Mutating an antibody against an archaeal acylphosphatase

The target is acylphosphatase from a Micrarchaeota archaeon: MAFCAHLIAKGKVQGVNFRWYVQQTAKELGLTGWVKNLQDGTVEIFCESETEKEYRDFLGRVENGGQGRGPSAISVEEVKVVDFERDIPRKHDYFNIEY

The starting antibody Fv, with its heavy chain (HC) and light chain (LC) each numbered sequentially, is: VH: EVQLQQSGAEVVRSGASVKLSCTASGFSLTFIEVHWVKQRPEKGLEWIGWIFHNGEKTYVPKFQGKATMTADTSSNTAYLQLSSLTSEDTAVYYCNAYIFDDELEDYYWGQGTLVTVSA VL: DIVMTQSQKFMSTSVGDRVSITCKASQNVKKYVAWYQQKPGQSPKLMIYSISTRFTGVPDRFTGSGSGTDFTLTISNMQSEDLADYFCQQYKSNYHTFGAGTKLELK

Co-folded model of the target and the binder:
């Protein structure tokens, strides 16, 4: 059983390698799900974690947006938690960038 | 060595097309957005847009129809094609990319490619 | 389009001077402002981003300031190697734009 969340990241999150950062962060913390760019300039994330601690660690790293520098650097202004559920069967085997 | 290496200078006739290349060495363009910038003397810098390895891209409206960006991860190269060339297209064209991973963090610019459009 | 205006095309200066280069955005660009230095025959070099953060290797004599629509690059104790073109950039919108540049020249 997993913790599942739908997140919307806002800020300078497209054209700045943010989806790659999210994917690598998810891999390091053992999360599955996906990340994709939306047409409004935001990024949607669906994530599944085994524990609430893994989810909180993931969310914190996404909110901090890495440590890049310059105009192509990630700058996360807000991460909105659209939906959060617990005790849901994990549906994904990997964490993928969707298009 | 980590760098973006751009193709050599081009002299092309008005009305023709040209395709410029930007090849990464020392890192992979997979999952990296490559940006293109035009510079004319006295006109300054103009951002053209960016391209992602899967073909996802954004153009400034004035370059739609003029510029076509593509990327090829197997050759680690991004391309900028300019069509229907006029004297207004005579410029230096730069690619740039920002790299952030465990061992690399820097903002890389290619050396620029001069395109000269002749009558 | 967000227009970035550098009202001074040229500025005459001397080694040791304090130089201030200004840039005005046509609308609020939040913190998404950068400054570039370019010398003849070279690609632009990032100096300042997020209004006031120096990029790696940029000397302390370069400072950025401003907010909203009005931004300034200041060079204290100007050195001969600082003679160059300087461009501001906004990267708030999906369509980045640059100022037309300010060239520093010796008096």
């Amino acid at each position: 059983m997993a913790f599942c969340a739908h997140l919307i990241a806002k800020g300078k999150v497209q054209g700045v390698n943010f989806r790659w950062y999210v994917q690598q962060t998810a891999k390091e913390l053992g999360l599955t799900g996906w990340v994709k760019n939306l047409q409004d300039g935001t990024v949607e994330i669906f994530c599944e974690s085994e524990t609430e601690k893994e989810y909180r660690d993931f969310l914190g790293r996404v909110e901090n947006g890495g440590q890049g520098r310059g105009p192509s650097a990630i700058s996360v202004e807000e991460v909105k938690v659209v939906d959060f559920e617990r005790d849901i069967p994990r549906k994904h085997d990997y964490f993928n960038i969707e298009y | 060595e980590v760098q973006l290496q751009q193709s050599g200078a081009e002299v092309v006739r008005s009305g023709a097309s040209v395709k410029l290349s930007c090849t990464a060495s020392g890192f992979s363009l997979t999952f990296i957005e490559v940006h293109w910038v035009k510079q004319r003397p006295e006109k300054g810098l103009e951002w053209i847009g960016w391209i992602f390895h899967n073909g996802e891209k954004t153009y400034v409206p004035k370059f739609q129809g003029k510029a076509t960006m593509t990327a090829d991860t197997s050759s680690n190269t991004a391309y900028l094609q300019l069509s229907s060339l006029t004297s207004e297209d005579t410029a230096v064209y730069y690619c740039n990319a920002y790299i952030f991973d465990d061992e690399l963090e820097d903002y890389y610019w290619g050396q620029g490619t001069l395109v000269t459009v002749s009558a | 389009d967000i227009v970035m205006t550098q009202s001074q095309k040229f500025m005459s200066t001397s080694v040791g001077d304090r130089v201030s280069i200004t840039c005005k955005a046509s609308q609020n660009v939040k913190k998404y402002v950068a400054w570039y230095q370019q010398k003849p025959g070279q690609s632009p070099k990032l100096m300042i981003y997020s209004i006031s953060t120096r990029f790696t290797g940029v000397p302390d004599r370069f400072t950025g300031s401003g907010s909203g629509t009005d931004f300034t690059l200041t060079i204290s104790n100007m050195q001969s190697e600082d003679l160059a073109d300087y461009f501001c950039q906004q990267y708030k919108s999906n369509y980045h734009t640059f100022g037309a540049g300010t060239k520093l020249e010796l008096k």

All structures and binding effects here are computed predictions, not experimental findings.

Q: What does HC E56L with LC K92E do?

A: Predicted binding stays about the same, so the starting design remains the reference against which mutants are compared. In CDR-H2, leucine trades a salt bridge to target R19 and a hydrogen bond to target N37 for nonpolar contact with target R19 and Y99. LC E92 gains a backbone hydrogen bond to target K12. Gains and losses may cancel.

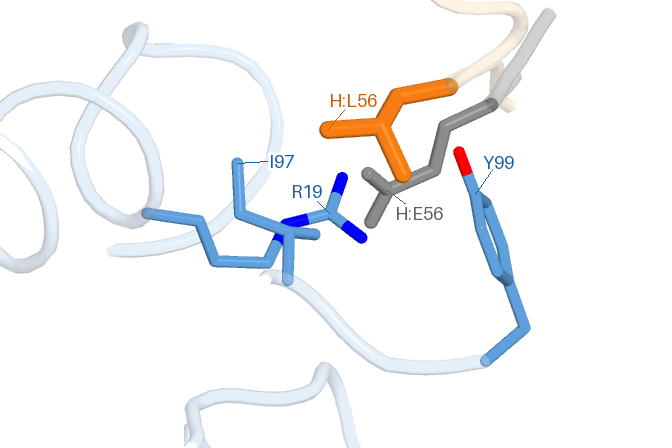
HC E56L near target R19, I97 and Y99, with the old side chain gray, the new one orange and target residues blue. The close-ups each come from a single predicted structure, whose polar contacts are dashed; some don't hold up in repeat predictions, and the text doesn't count them.

Q: How does HC F31G with LC Y49S fare?

A: The model predicts little change. Glycine gives up the CDR-H1 ring that lay against target W20 and I97. Serine at framework position LC 49 keeps contact with target G70 but not R69, which LC T53 now meets. Neither ring seems essential.

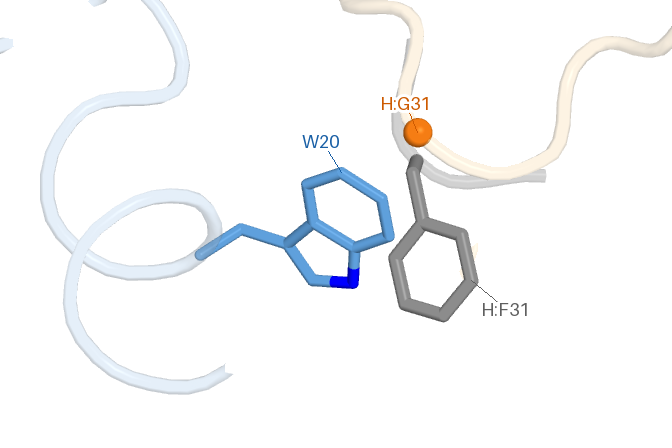
HC F31G near target W20.

Q: What about HC Y98D with LC Y49N?

A: This mutant is predicted to weaken binding, and cannot be placed reliably on the target. HC Y98, in CDR-H3, lay against target G68, R69 and S72, while LC Y49 covered target R69 and G70. A short, charged aspartate may replace the HC ring poorly, though the asparagine could also be responsible.

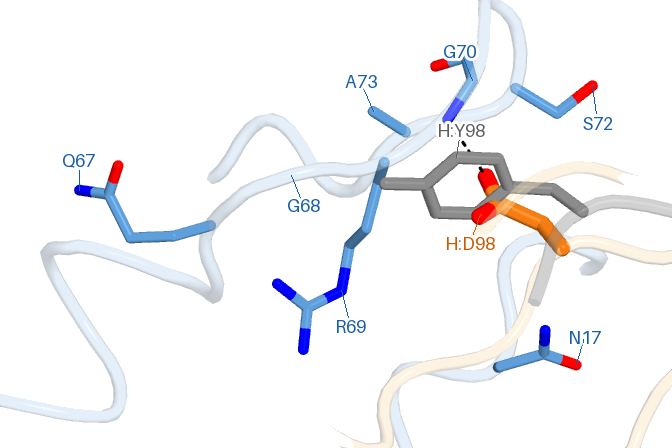
HC Y98D near target N17, Q67 to G70, S72 and A73.

Q: What happens with HC Y107I and LC Y49F?

A: Predicted binding holds roughly steady. In CDR-H3, tyrosine rested on target P71 and S72, whereas isoleucine only grazes S72. LC F49 preserves the contacts with target R69 and G70, suggesting that the hydroxyl there is dispensable.

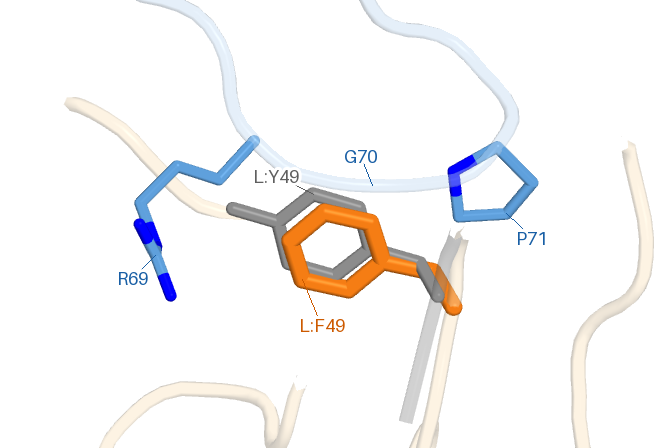
LC Y49F near target R69, G70 and P71.

Q: Does HC E56H with LC T56W make a difference?

A: Hardly any is predicted. Histidine loses the glutamate's bonds to target R19 and N37, and HC E33 also loses its salt bridge to R19. In CDR-L2, tryptophan leans against target R69 where threonine made a hydrogen bond. Pairing a charge with target R19 appears optional.

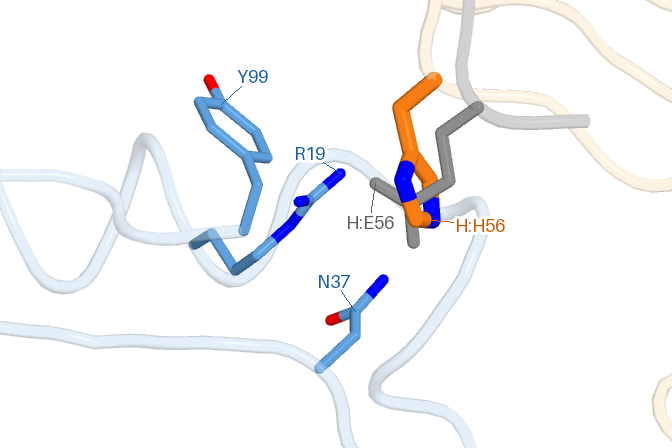
HC E56H near target R19, N37 and Y99.

Q: What follows from LC Q89F/Y91Q?

A: The pair is predicted to weaken binding, leaving no dependable model of the complex. These CDR-L3 residues both contacted target P71, and the LC Y91 backbone bonded to target K12. Aromatic rings suit proline, so removing the tyrosine may be costly, or the phenylalanine may crowd the site.

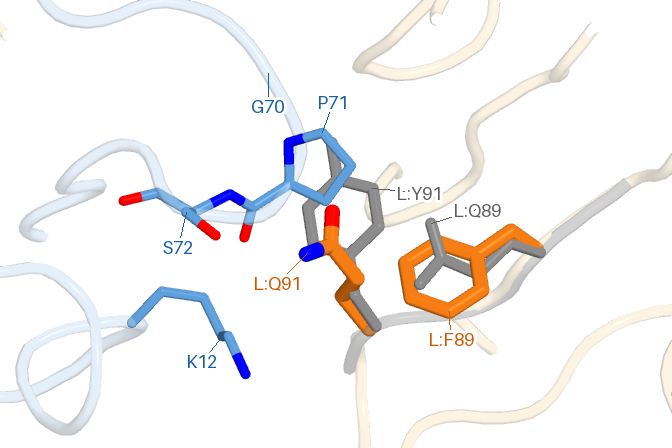
LC Q89F/Y91Q near target K12, G70, P71 and S72.

Q: How does LC Y49H/S93A compare with the reference?

A: Binding is predicted to weaken, and the antibody's position becomes uncertain. LC Y49 lay against target R69 and G70, while LC S93 only brushed target K12. Since an earlier mutant tolerated serine at LC 49, the lost contacts alone do not explain this result.

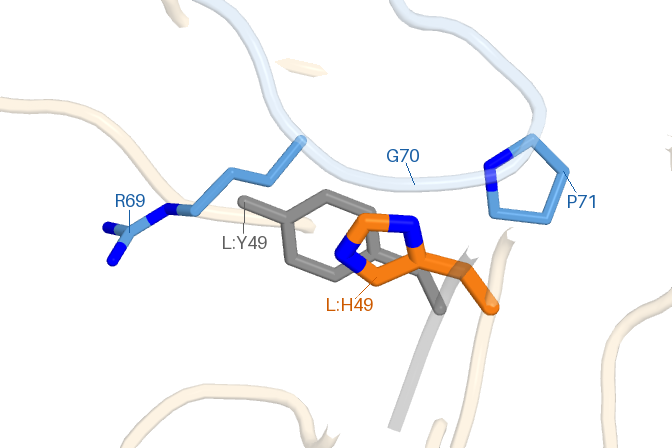
LC Y49H near target R69, G70 and P71.

Q: What is the effect of HC F52L/Y98E?

A: These mutations are predicted to weaken binding, with no trustworthy placement emerging. They remove the CDR-H2 ring beside target R19 and Y99 and the CDR-H3 ring beside target G68, R69 and S72. Both mutants with an acid at HC 98 fare poorly, suggesting a need for tyrosine's broad surface, although neither isolates that position.

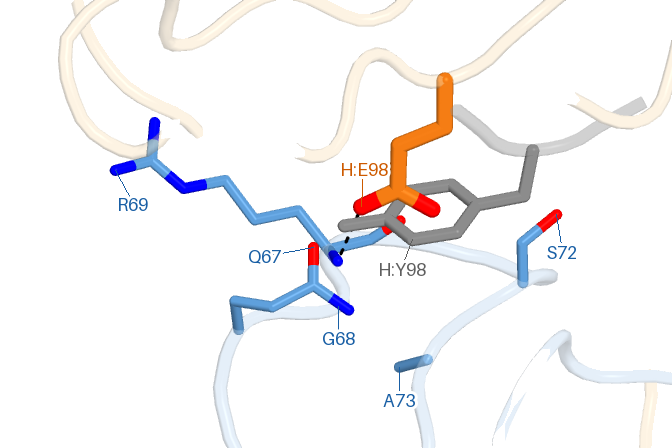
HC Y98E near target Q67, G68, R69, S72 and A73.

Q: What does LC T56E do on its own?

A: It leaves predicted binding essentially unchanged. A hydrogen bond to target R69 becomes a salt bridge. That arginine already pairs with HC E105, so another acid may add little.

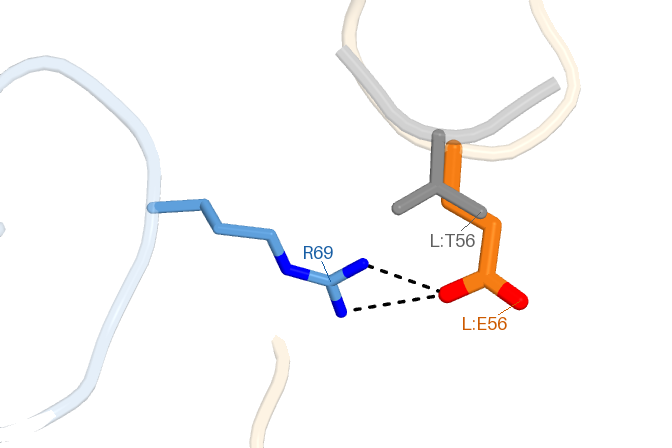
LC T56E near target R69.

Q: And LC A34I?

A: This mutation is predicted to weaken binding, and the model finds no convincing arrangement. The CDR-L1 alanine sat just within reach of target P71. A larger, branched side chain probably crowds the proline or the antibody residues around it.

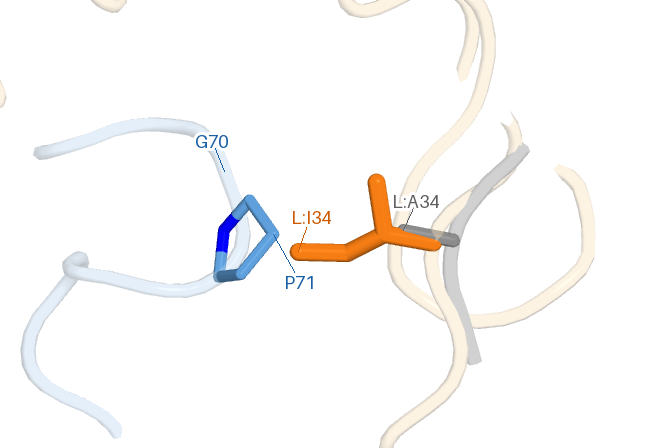
LC A34I near target G70 and P71.

Q: Where does HC N54G/E105Q lead?

A: Predicted binding is much the same. Glycine in CDR-H2 gives up most contact with target Y99, and glutamine in CDR-H3 loses the salt bridge to target R69. Neither interaction appears essential here.

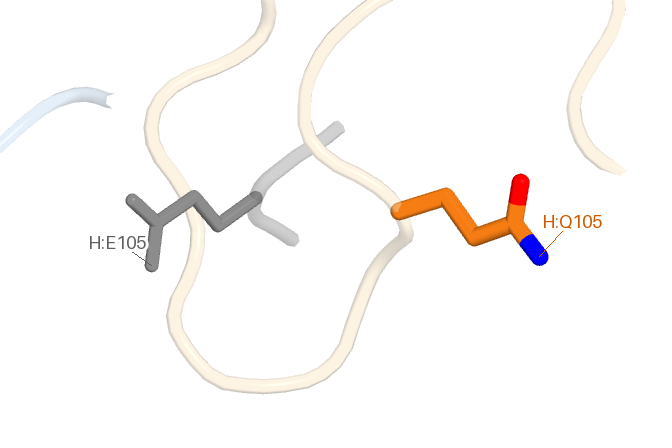
HC E105Q, with no target residue close enough to be drawn.

Q: What about HC F52Q?

A: No appreciable change is predicted. Glutamine hydrogen-bonds to target R19, replacing the ring's contact with target R19 and Y99. This position seems to accept either polar or aromatic contact, which adds to the suspicion about HC 98 in HC F52L/Y98E.

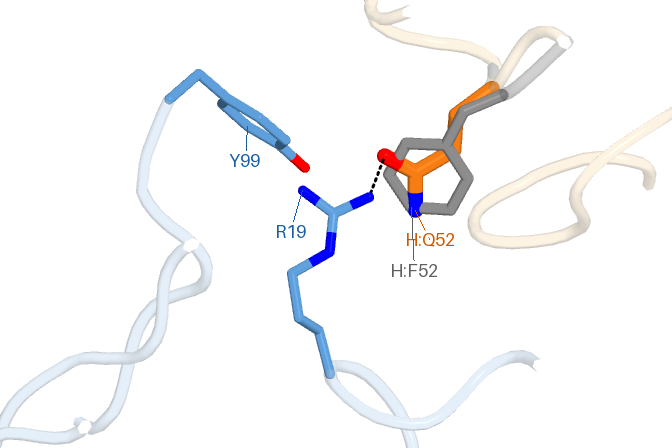
HC F52Q near target R19 and Y99.

Q: What comes of HC D102P?

A: It is predicted to strengthen binding, and this mutant becomes the reference. Neither residue makes lasting contact with the target in these models. Nearby, however, HC F100 now meets target G68, and HC Y107 bonds to the backbone of target R69. Proline restricts backbone motion, so it may hold CDR-H3 in a helpful shape.

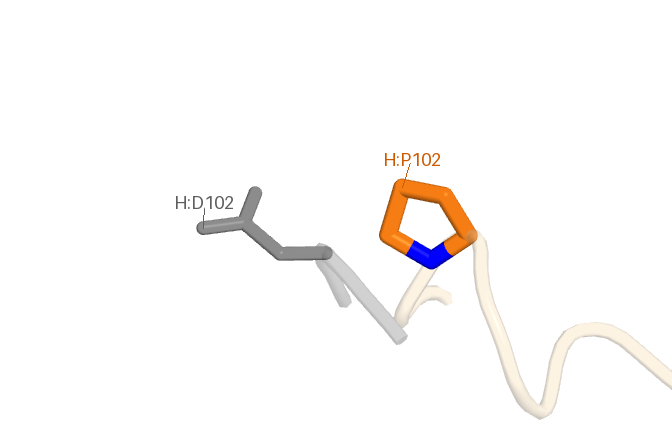
HC D102P, with no target residue close enough to be drawn.

Q: With HC P102 in place, what does LC F55E do?

A: Predicted binding stays level, and the mutation is not kept. The CDR-L2 glutamate retains phenylalanine's contact with target R69 and adds a salt bridge, as does HC D106, while LC T56 loses its hydrogen bond to that arginine. Again, extra charge here brings no evident benefit.

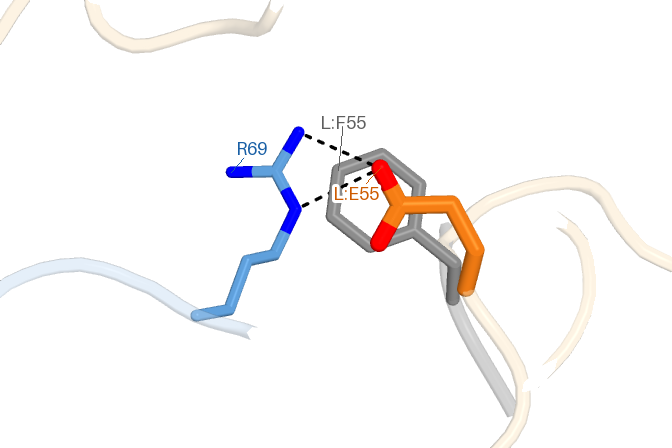
LC F55E near target R69.

Q: How does LC Q89I/K92D fare?

A: It is predicted to bind about as well as the reference. Isoleucine loses glutamine's contact with target P71, and aspartate, like lysine before it, only skims target K12. The LC Q89 contact thus looks dispensable, and reversing the charge produces no salt bridge.

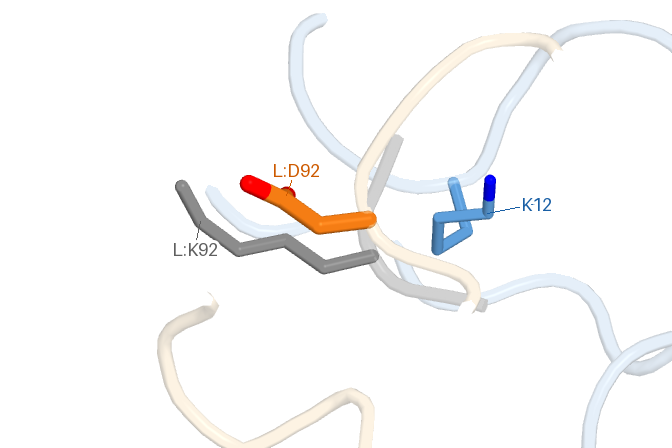
LC K92D near target K12.

Q: What happens with HC N54I and LC Y49F?

A: The prediction scarcely moves. Isoleucine loses the hydrogen bond and most contact with target Y99, while phenylalanine again matches tyrosine against target R69 and G70. HC 54 seems to contribute little.

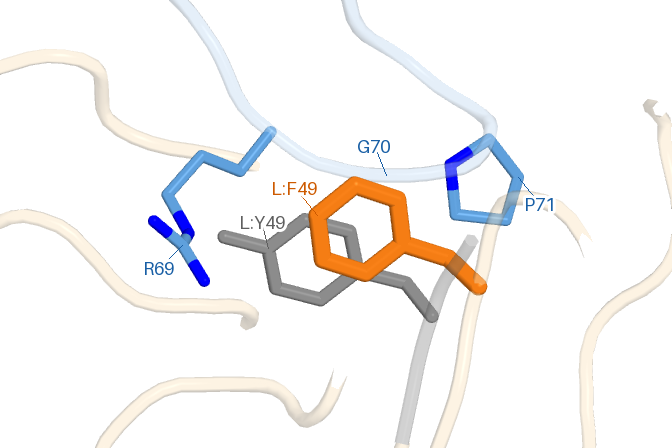
LC Y49F near target R69, G70 and P71.

Q: What is the effect of HC E33Q/W50T?

A: Together they are predicted to strengthen binding, and both enter the reference. In CDR-H1, glutamate pressed against target G15 and N17, whereas glutamine lightly touches target G15, V16, N17 and S72. In CDR-H2, threonine gives up tryptophan's contact with target G15, which HC F52 takes over. HC H35 gains a hydrogen bond to target S72, and HC Y98 reaches target A73. Less bulk and charge may let these loops settle better, but neither mutation can be credited alone.

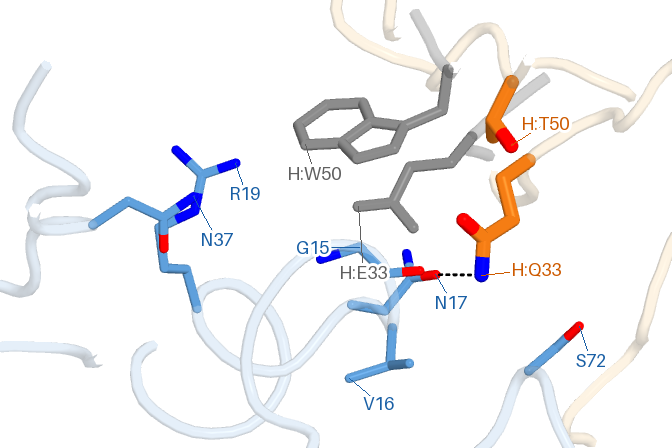
HC E33Q/W50T near target G15, V16, N17, R19, N37 and S72.

Q: What does HC I32A/D101Y do?

A: This mutant is predicted to strengthen binding and becomes the reference. HC 32 has no stable target contact before or after. At HC 101, an aspartate that stayed off the target becomes a tyrosine resting against target W20. HC F100 shifts from target G68 to N17 and W20, and HC H53 bonds to target N17. Aromatic cover for the tryptophan is a plausible cause, though the alanine may help indirectly.

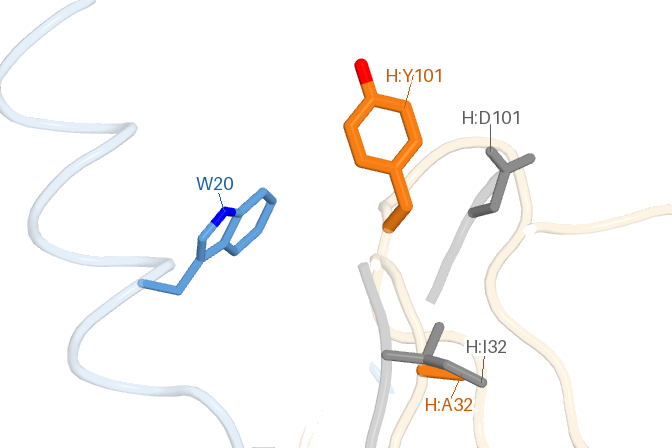
HC I32A/D101Y near target W20.

The best design overall carries HC I32A/E33Q/W50T/D101Y/D102P and the original LC. It is predicted to bind far more strongly than the start, with moderate confidence in the modelled interface.

Its sequence is: VH: EVQLQQSGAEVVRSGASVKLSCTASGFSLTFAQVHWVKQRPEKGLEWIGTIFHNGEKTYVPKFQGKATMTADTSSNTAYLQLSSLTSEDTAVYYCNAYIFYPELEDYYWGQGTLVTVSA VL: DIVMTQSQKFMSTSVGDRVSITCKASQNVKKYVAWYQQKPGQSPKLMIYSISTRFTGVPDRFTGSGSGTDFTLTISNMQSEDLADYFCQQYKSNYHTFGAGTKLELK

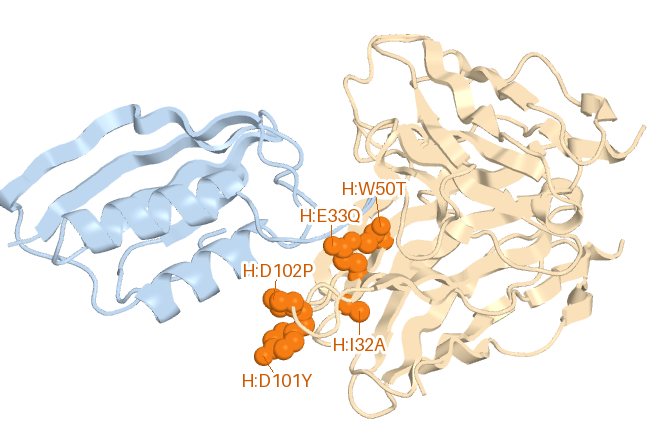
The whole final complex, with the target pale blue, the binder pale orange and side chains that differ from the start as orange spheres.

On this target, the predictions favor a close fit around the loop from G68 to A73. HC Y98 and Y107 and LC Y91 supply aromatic surfaces there, although HC 107 tolerates isoleucine. LC L46 also lines target P71, and the small alanine at LC 34 appears to leave it room.

Target W20 seems to want a nonpolar cover, provided by HC F100, Y101 and P102, with the proline possibly also shaping the loop. Target N17 and S72 suit hydrogen-bonding partners, namely HC Q33, H35 and H53, in a design with a small residue at HC 50. Around the edges, HC E105 and D106 pair with target R69, HC E56 with target R19 and LC K30 with target E77, while LC Y32 lies against target K12.

The predictions argue against bulk at LC 34 and, less certainly because the mutations came in pairs, against an acid at HC 98, asparagine or histidine at LC 49, and loss of the LC Y91 ring. Further acids near target R69 or K12 bring no clear predicted gain, so shape and aromatic contact appear more promising than added charge.